The target is a putative transposase from an unclassified Silviavirus.

Target sequence: MLEEKYKSISIRLLPTKEQEELMWKHVHASRFIYNWGLYTWEDMYKKNEKPSSNKIAKKLKHLKSGKKWLYTISNKTLVKTLQDLEKNYKMYFSGISKLPRYKSKKTSAYTFPIRTDKPNGLNTTPMPYINLKNKTISIEKLGKITLSNSYTRFNIDFSNIYIFIVQGLCMTVSIGT

Starting minibinder sequence: QTEREMARRNIEFGFRYFEDEILSLAQNGGSKAAAEQLLKNRKKFVKYDADWIKENGFSDEEVQSRLSESQEVVDTFKD

Predicted structure:
Amino acid sequence: MLEEKYKSISIRLLPTKEQEELMWKHVHASRFIYNWGLYTWEDMYKKNEKPSSNKIAKKLKHLKSGKKWLYTISNKTLVKTLQDLEKNYKMYFSGISKLPRYKSKKTSAYTFPIRTDKPNGLNTTPMPYINLKNKTISIEKLGKITLSNSYTRFNIDFSNIYIFIVQGLCMTVSIGT
Amino acid sequence: QTEREMARRNIEFGFRYFEDEILSLAQNGGSKAAAEQLLKNRKKFVKYDADWIKENGFSDEEVQSRLSESQEVVDTFKD
Repeated sequence: MLEEKYKSISIRLLPTKEQEELMWKHVHASRFIYNWGLYTWEDMYKKNEKPSSNKIAKKLKHLKSGKKWLYTISNKTLVKTLQDLEKNYKMYFSGISKLPRYKSKKTSAYTFPIRTDKPNGLNTTPMPYINLKNKTISIEKLGKITLSNSYTRFNIDFSNIYIFIVQGLCMTVSIGT
Repeated sequence: QTEREMARRNIEFGFRYFEDEILSLAQNGGSKAAAEQLLKNRKKFVKYDADWIKENGFSDEEVQSRLSESQEVVDTFKD
């Protein structure tokens, strides 16, 4: 019996200065949306509404109208952040993990997710596209970013993308297979 | 200050979820096994986060009292 494997692959990014600045904004936005999502989840529960990432994501339009800097952030990051929160709550409710906590700059990793799963229905929002031959990744709002490492393995499923900002202006994409 | 208020809100939700779900099972004819599993998962919350819970103003007495109340509800289930 073949075991299903999820493999993290670190691919170094070579962003422009402008792309790097926007990546830092995405890190900040992901932490902000995670905390806003925590608060909203708890608030919905108190009001006898069944919380879900989808229901909270529908509230993003109103949130952005009051926090216009979020318009510069990829919706794939905002939505995936809320999906990750829902997964964390489900793991907590099942006794597998700790209670999801509010994040601070001091305690939070410098990372943001990018949604890669196809939404239900006819969603036309562009998916991230990795071109290993040309050594690029194209991401909504971030544009085309050069990849430093050469990966010649074909048929790797790029189903989960997390971007980490590490010292030295290098960024790593971890991709689940 | 505000971080403490958010932590307390966070922890209160963590307790209330299990307490409310156990009570709902009792009120709606749910299974004892499901209620016992919820109580077990609630004990894991306290086990994993004990210092954080105490730091944010949930005394050991309050934590134990909440557990005892939930255990009493579980004890009302018929085998």

All structures and binding outcomes described here are computed, and none has been measured.

## Variant 1

Does the binder bind the target better with E21→K + F45→L?

No, it is predicted to bind far worse than the starting design. Binder position 21, in helix 1, makes no steady contact with either charge. In helix 2, F45 rests against target Y92 and L99, whereas leucine reaches Y92 and G95 but misses L99. Binder R42 gains a hydrogen bond to target Y92, but binder N41 loses its bond to the target's F93 backbone, and binder K44 leaves target G95. The smaller leucine may cover this hydrophobic patch less well, though the charge reversal could also matter.

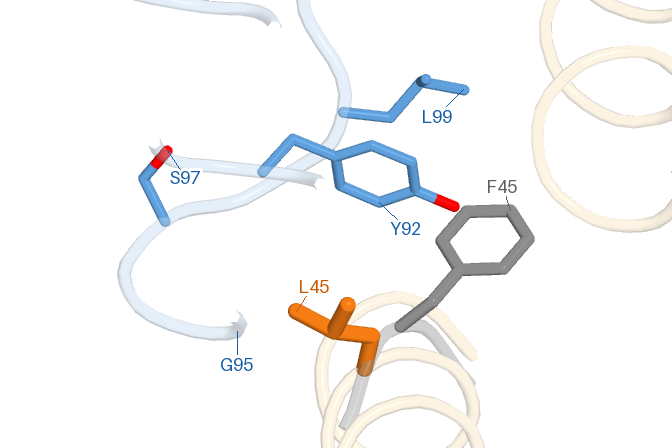
F45→L beside target Y92, G95, S97 and L99, with the old side chain in gray, the new one in orange and target residues in blue. These views use one predicted model apiece and draw its polar contacts as dashes; the text counts only contacts that most of the models share.

## Variant 2

Is F13→Y + Y48→F deleterious to binding?

No; it is predicted to be advantageous, and both mutations carry forward in the new running best. In helix 1, Y13 keeps phenylalanine's contacts with target W41, E42, Y45, Y89 and F93, and adds a hydrogen bond to W41. In helix 2, F48 lacks tyrosine's hydroxyl and touches target S97 as well as K98. Binder D20 takes over from Y17 against target Y45. Either mutation, or both, could account for the gain.

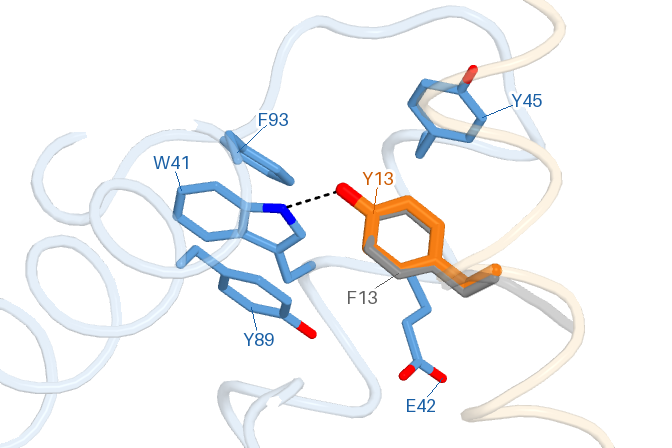
F13→Y among target W41, E42, Y45, Y89 and F93.

## Variant 3

How does F45→N + D49→F compare with the running best?

It is predicted to underperform by a wide margin, and its position on the target is uncertain. In the running best, binder F45 covers target Y92 and L99, while D49, a turn further along helix 2, touches target K98 and forms a salt bridge with target R101. The likely trouble is a double mismatch: a polar amide facing a hydrophobic patch, and an uncharged ring facing positive charges.

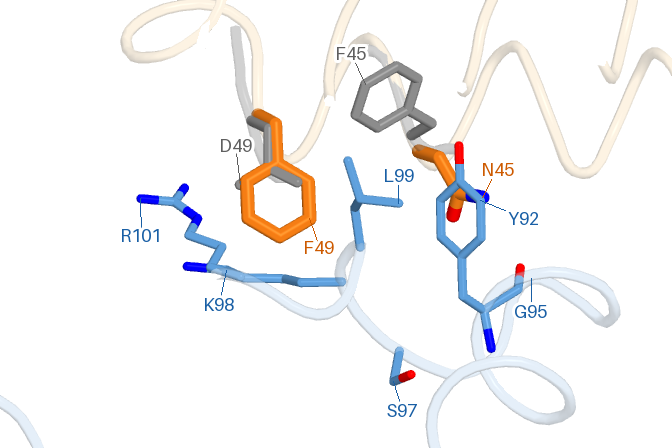
F45→N + D49→F laid onto the earlier design's pose, near target Y92, K98, L99 and R101.

## Variant 4

True or false: would K44→T + D49→I cost the binder some of its binding?

True, a large loss is predicted, and no reliable complex emerges. Binder K44, in helix 2, ordinarily lies against target G95, which a short threonine may not reach. Isoleucine cannot reproduce aspartate's salt bridge to target R101. Both new residues are also beta-branched, which may suit the helix less well.

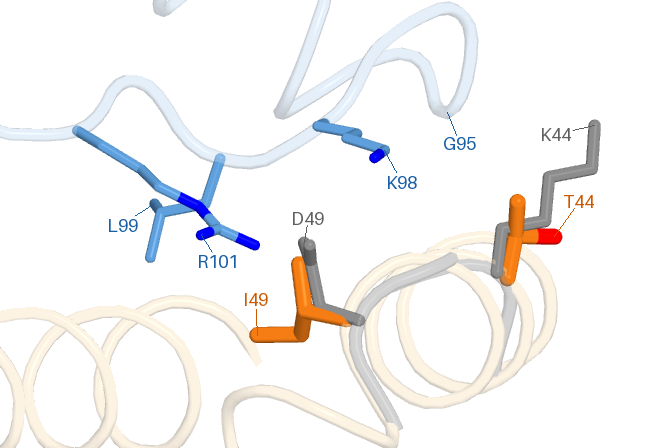
K44→T + D49→I laid onto the earlier design's pose, near target G95, K98, L99 and R101.

## Variant 5

Would G14→V + F48→D be preferred over the running best for engaging the target?

No, the running best is predicted to bind better. In helix 1, G14 hydrogen-bonds through its backbone to target Y92; valine trades that bond for contact with target Y92, F93 and L99. Aspartate at binder position 48 gives up the ring's contacts with target S97 and K98, despite the lysine's opposite charge. Among other losses, binder R9 drops its salt bridge to target E42. Valine may be nudging the surfaces apart, but its effect cannot be separated from the missing ring.

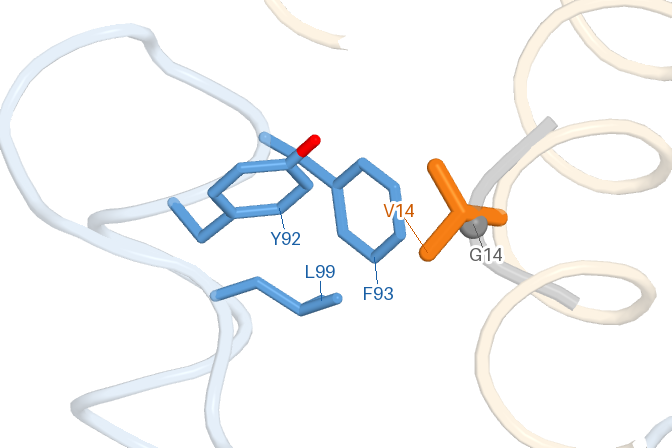
G14→V beside target Y92, F93 and L99.

## Variant 6

Might Y13→F + F18→Q be expected to bind more poorly?

Yes, much poorer binding is expected, and the variant cannot be placed with confidence. Binder position 13 gives up the hydroxyl available to target W41, but phenylalanine already fits there in the starting design. Suspicion therefore falls more on position 18 in helix 1, where polar glutamine replaces a ring that lies against target Y92 and F93.

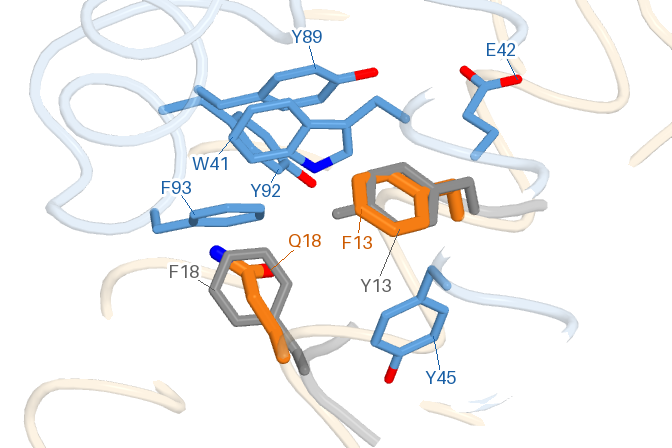
Y13→F + F18→Q with target W41, Y45, Y89, Y92 and F93.

## Variant 7

Does F18→I + D49→Y make the binder bind better?

No, predicted binding is far worse, with no dependable picture of the new contacts. Isoleucine keeps binder position 18 hydrophobic but lacks a flat ring to set against target Y92 and F93. Tyrosine at binder position 49 adds bulk and removes the charge that pairs with target R101. Either change could be responsible.

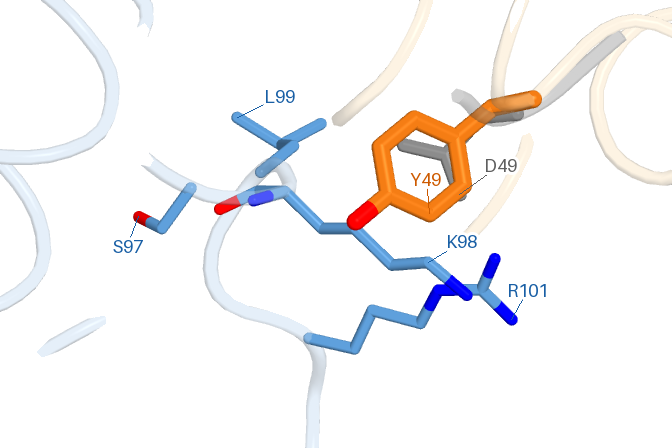
D49→Y laid onto the earlier design's pose, near target S97, K98, L99 and R101.

## Variant 8

Is G14→L + F45→W deleterious to binding?

Yes, it is predicted to be strongly deleterious, and the bound arrangement is unresolved. Binder G14 and F45 both meet target Y92 in the running best, one through its backbone and the other through its ring. Enlarging both plausibly crowds that tyrosine, even though the added bulk is hydrophobic.

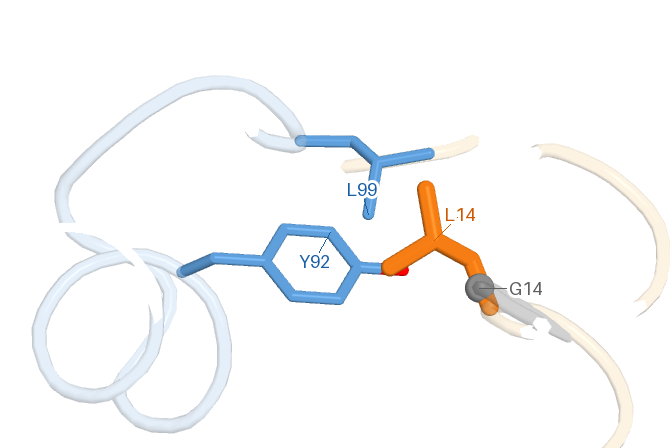
G14→L laid onto the earlier design's pose, beside target Y92 and L99.

## Variant 9

How does R9→L + Y17→M + N41→D fare against the running best?

It is expected to fall far short, and only the old contacts offer a trustworthy guide. In helix 1, R9 bonds to the backbone of target Y39 and pairs with target E42, neither of which a leucine side chain can do. Methionine replaces a ring touching target F93. In helix 2, N41 hydrogen-bonds to the backbone of that same F93, and aspartate lacks the amide's donor group. Any of these losses may contribute.

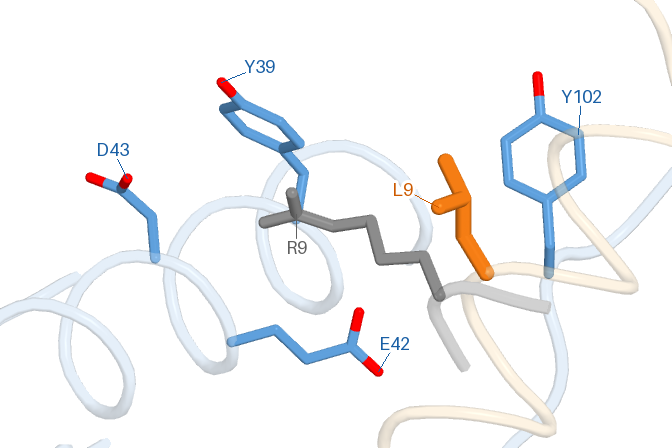
R9→L near target Y39, E42, D43 and Y102.

## Variant 10

True or false: would K44→E + D49→P weaken binding?

True, the predicted loss is large, and the binder finds no convincing placement. Glutamate reverses the charge beside target G95. Proline removes the acidic partner of target R101 and, having no backbone NH, may also distort the binder's helix 2.

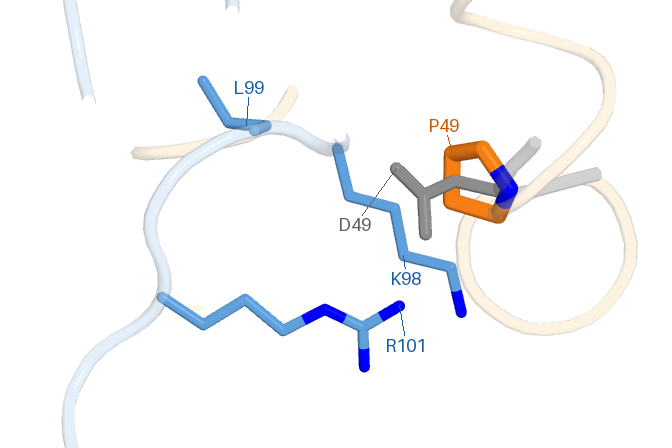
D49→P laid onto the earlier design's pose, near target K98, L99 and R101.

## Variant 11

Would N41→H + D49→V be preferred over the running best?

No, the running best is predicted to bind far better, and the variant's contacts remain uncertain. Binder N41 fits against target S94 and G95 while bonding to the F93 backbone, a geometry that the larger histidine may not match. Valine cannot form a salt bridge with target R101. Repeated poor results without binder D49 suggest that its charge matters, although each involves another mutation.

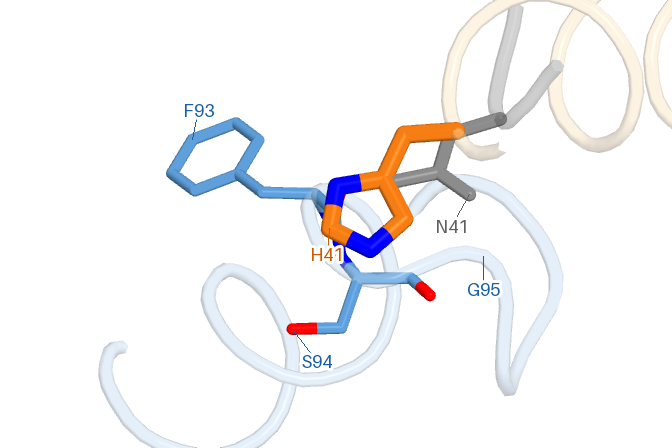
N41→H laid onto the earlier design's pose, beside target F93, S94 and G95.

## Variant 12

Might N10→H + D20→R + N41→S bind the target more poorly?

Yes, far poorer binding is expected. In helix 1, H10 keeps asparagine's hydrogen bonds to target E42 and the P100 backbone, and adds contact with target L38 and L99. Further along that helix, R20 touches target Y45 without aspartate's hydrogen bond. Binder S41 only grazes target F93 to G95, losing the backbone bond there. Binder R9 gains a salt bridge to target D43 but loses its bond to Y39, and binder D49 slips off target K98. The lost hydrogen bonds may outweigh the added contacts.

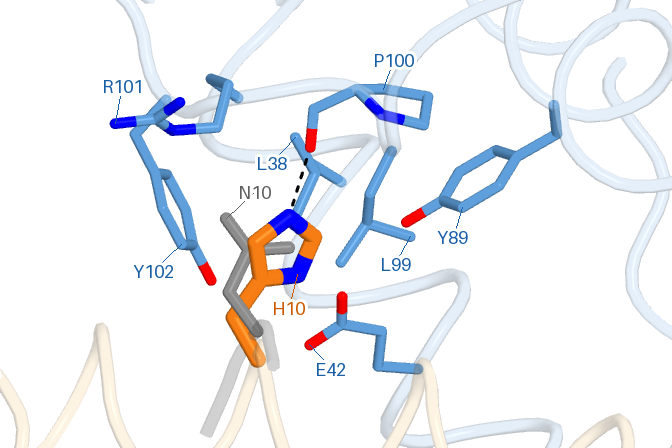
N10→H among target L38, E42, L99, P100 and Y102.

## Variant 13

Does the binder bind better with R9→V + Y17→N + K44→R?

No, it is computed to bind far worse, with no well-defined complex. Valine has neither the reach nor the charge that binder R9 brings to target Y39 and E42, and asparagine removes a ring from beside target F93. Arginine preserves the positive charge near target G95, so it seems the mildest change, though it is not tested alone.

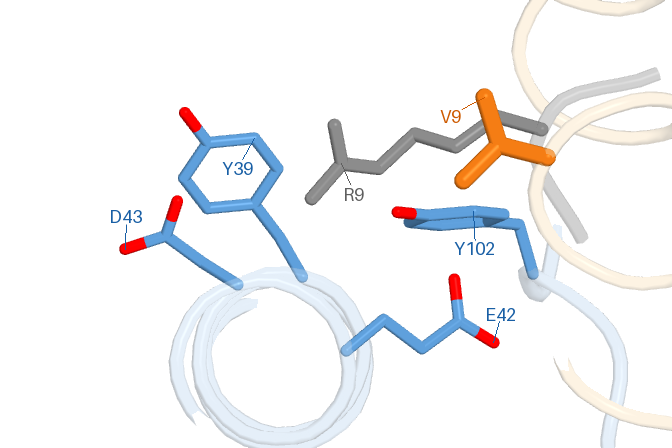
R9→V near target Y39, E42, D43 and Y102.

## Variant 14

Is N10→S + Y13→F + D20→N deleterious to binding?

No; it is predicted to be advantageous, and all three mutations pass into the running best. Binder S10 keeps the hydrogen bond to target E42 while letting go of P100 and Y102. Binder F13 loses the bond to target W41 but keeps its packing and now reaches target L99. Binder N20 still hydrogen-bonds to target Y45, without a charge. Elsewhere, binder N41 settles against target F93, and binder D49 gains a bond to the target's L99 backbone. The smaller serine may allow a closer fit, but no single mutation can take the credit.

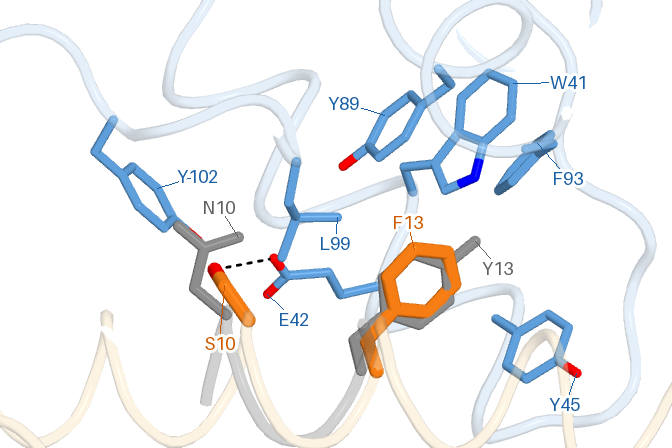
N10→S + Y13→F with target W41, E42, Y45, F93, L99 and Y102.

## Variant 15

How does S10→Q + Y17→W compare with the running best?

It is predicted to underperform substantially. Binder Q10 trades serine's hydrogen bond to target E42 for one to the P100 backbone, and touches target R101 and Y102. Binder W17 meets target Y45 and F93 just as tyrosine does, while binder F13 loses touch with target L99. The larger side chains may disturb the fit, although these modest contact changes do not fully explain so large a drop.

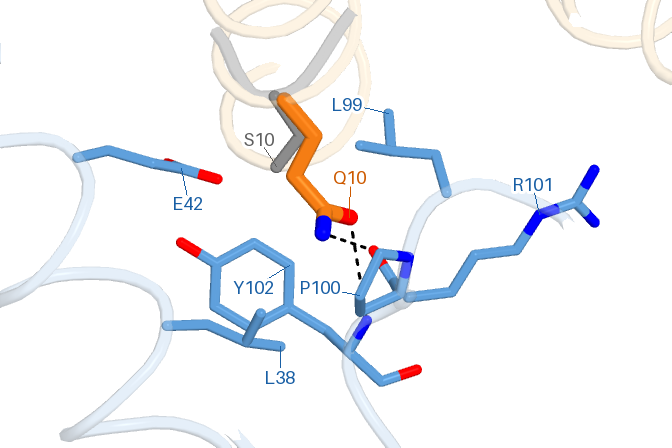
S10→Q among target E42, L99, P100, R101 and Y102.

## Variant 16

True or false: would M6→E + F13→V + K44→Y cost the binder some binding?

True, a large loss is predicted. In helix 1, M6 spans target Y39 and Y102, whereas glutamate keeps only Y102. Binder V13 falls short of target F93 and L99, and binder Y44 scarcely meets target G95. Binder R9, S10 and N20 also lose their hydrogen bonds to target Y39, E42 and Y45, respectively. New packing around target Y45 and Y89 apparently cannot make up for these losses.

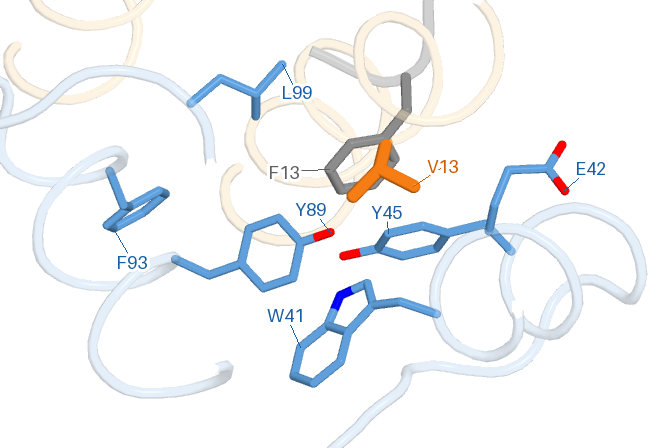
F13→V among target W41, E42, Y45, Y89, F93 and L99.

## The overall best

Which design comes out ahead?

Variant 14 does, and it is predicted to bind far better than the starting design. Its net changes are N10→S + D20→N + Y48→F, since position 13 returns to phenylalanine.

Final sequence: QTEREMARRSIEFGFRYFENEILSLAQNGGSKAAAEQLLKNRKKFVKFDADWIKENGFSDEEVQSRLSESQEVVDTFKD

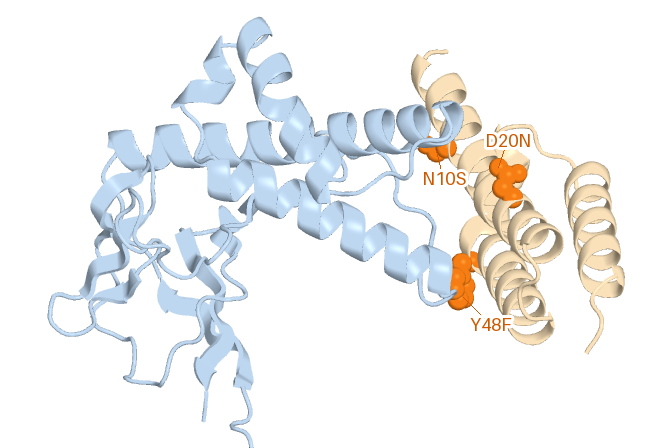
The whole final complex, with the target in pale blue, the binder in pale orange and the side chains that differ from the start as orange spheres.

## What the target wants

What do the predictions favor in a binder?

They favor an aromatic center with close-fitting polar contacts around it. Binder F13, Y17 and F18 together meet the target's aromatic surface of W41, Y45, Y89, Y92 and F93, while binder G14 leaves room for Y92. On helix 2, the rings of F45, F48 and W52 cover target Y92 and the loop that follows it. Hydrophobic M6 on the binder lies across target Y39 and Y102.

The favored charges are a long, basic R9 opposite target E42 and an acidic D49 opposite target R101. Compact, neutral side chains supply hydrogen bonds: binder S10 to target E42, binder N20 to target Y45, and binder N41 to the target's F93 backbone.

Because every variant combines mutations, lessons about single binder positions remain inferences. With that limit, the predictions argue against removing the charge at 9 or 49, adding bulk at 10 or 14, replacing the amide at 41, or giving up the rings at 13, 17, 18, 45 and 48. Larger rings are no sure remedy, since the variants with tryptophan at 17 or 45 are also predicted to bind far worse.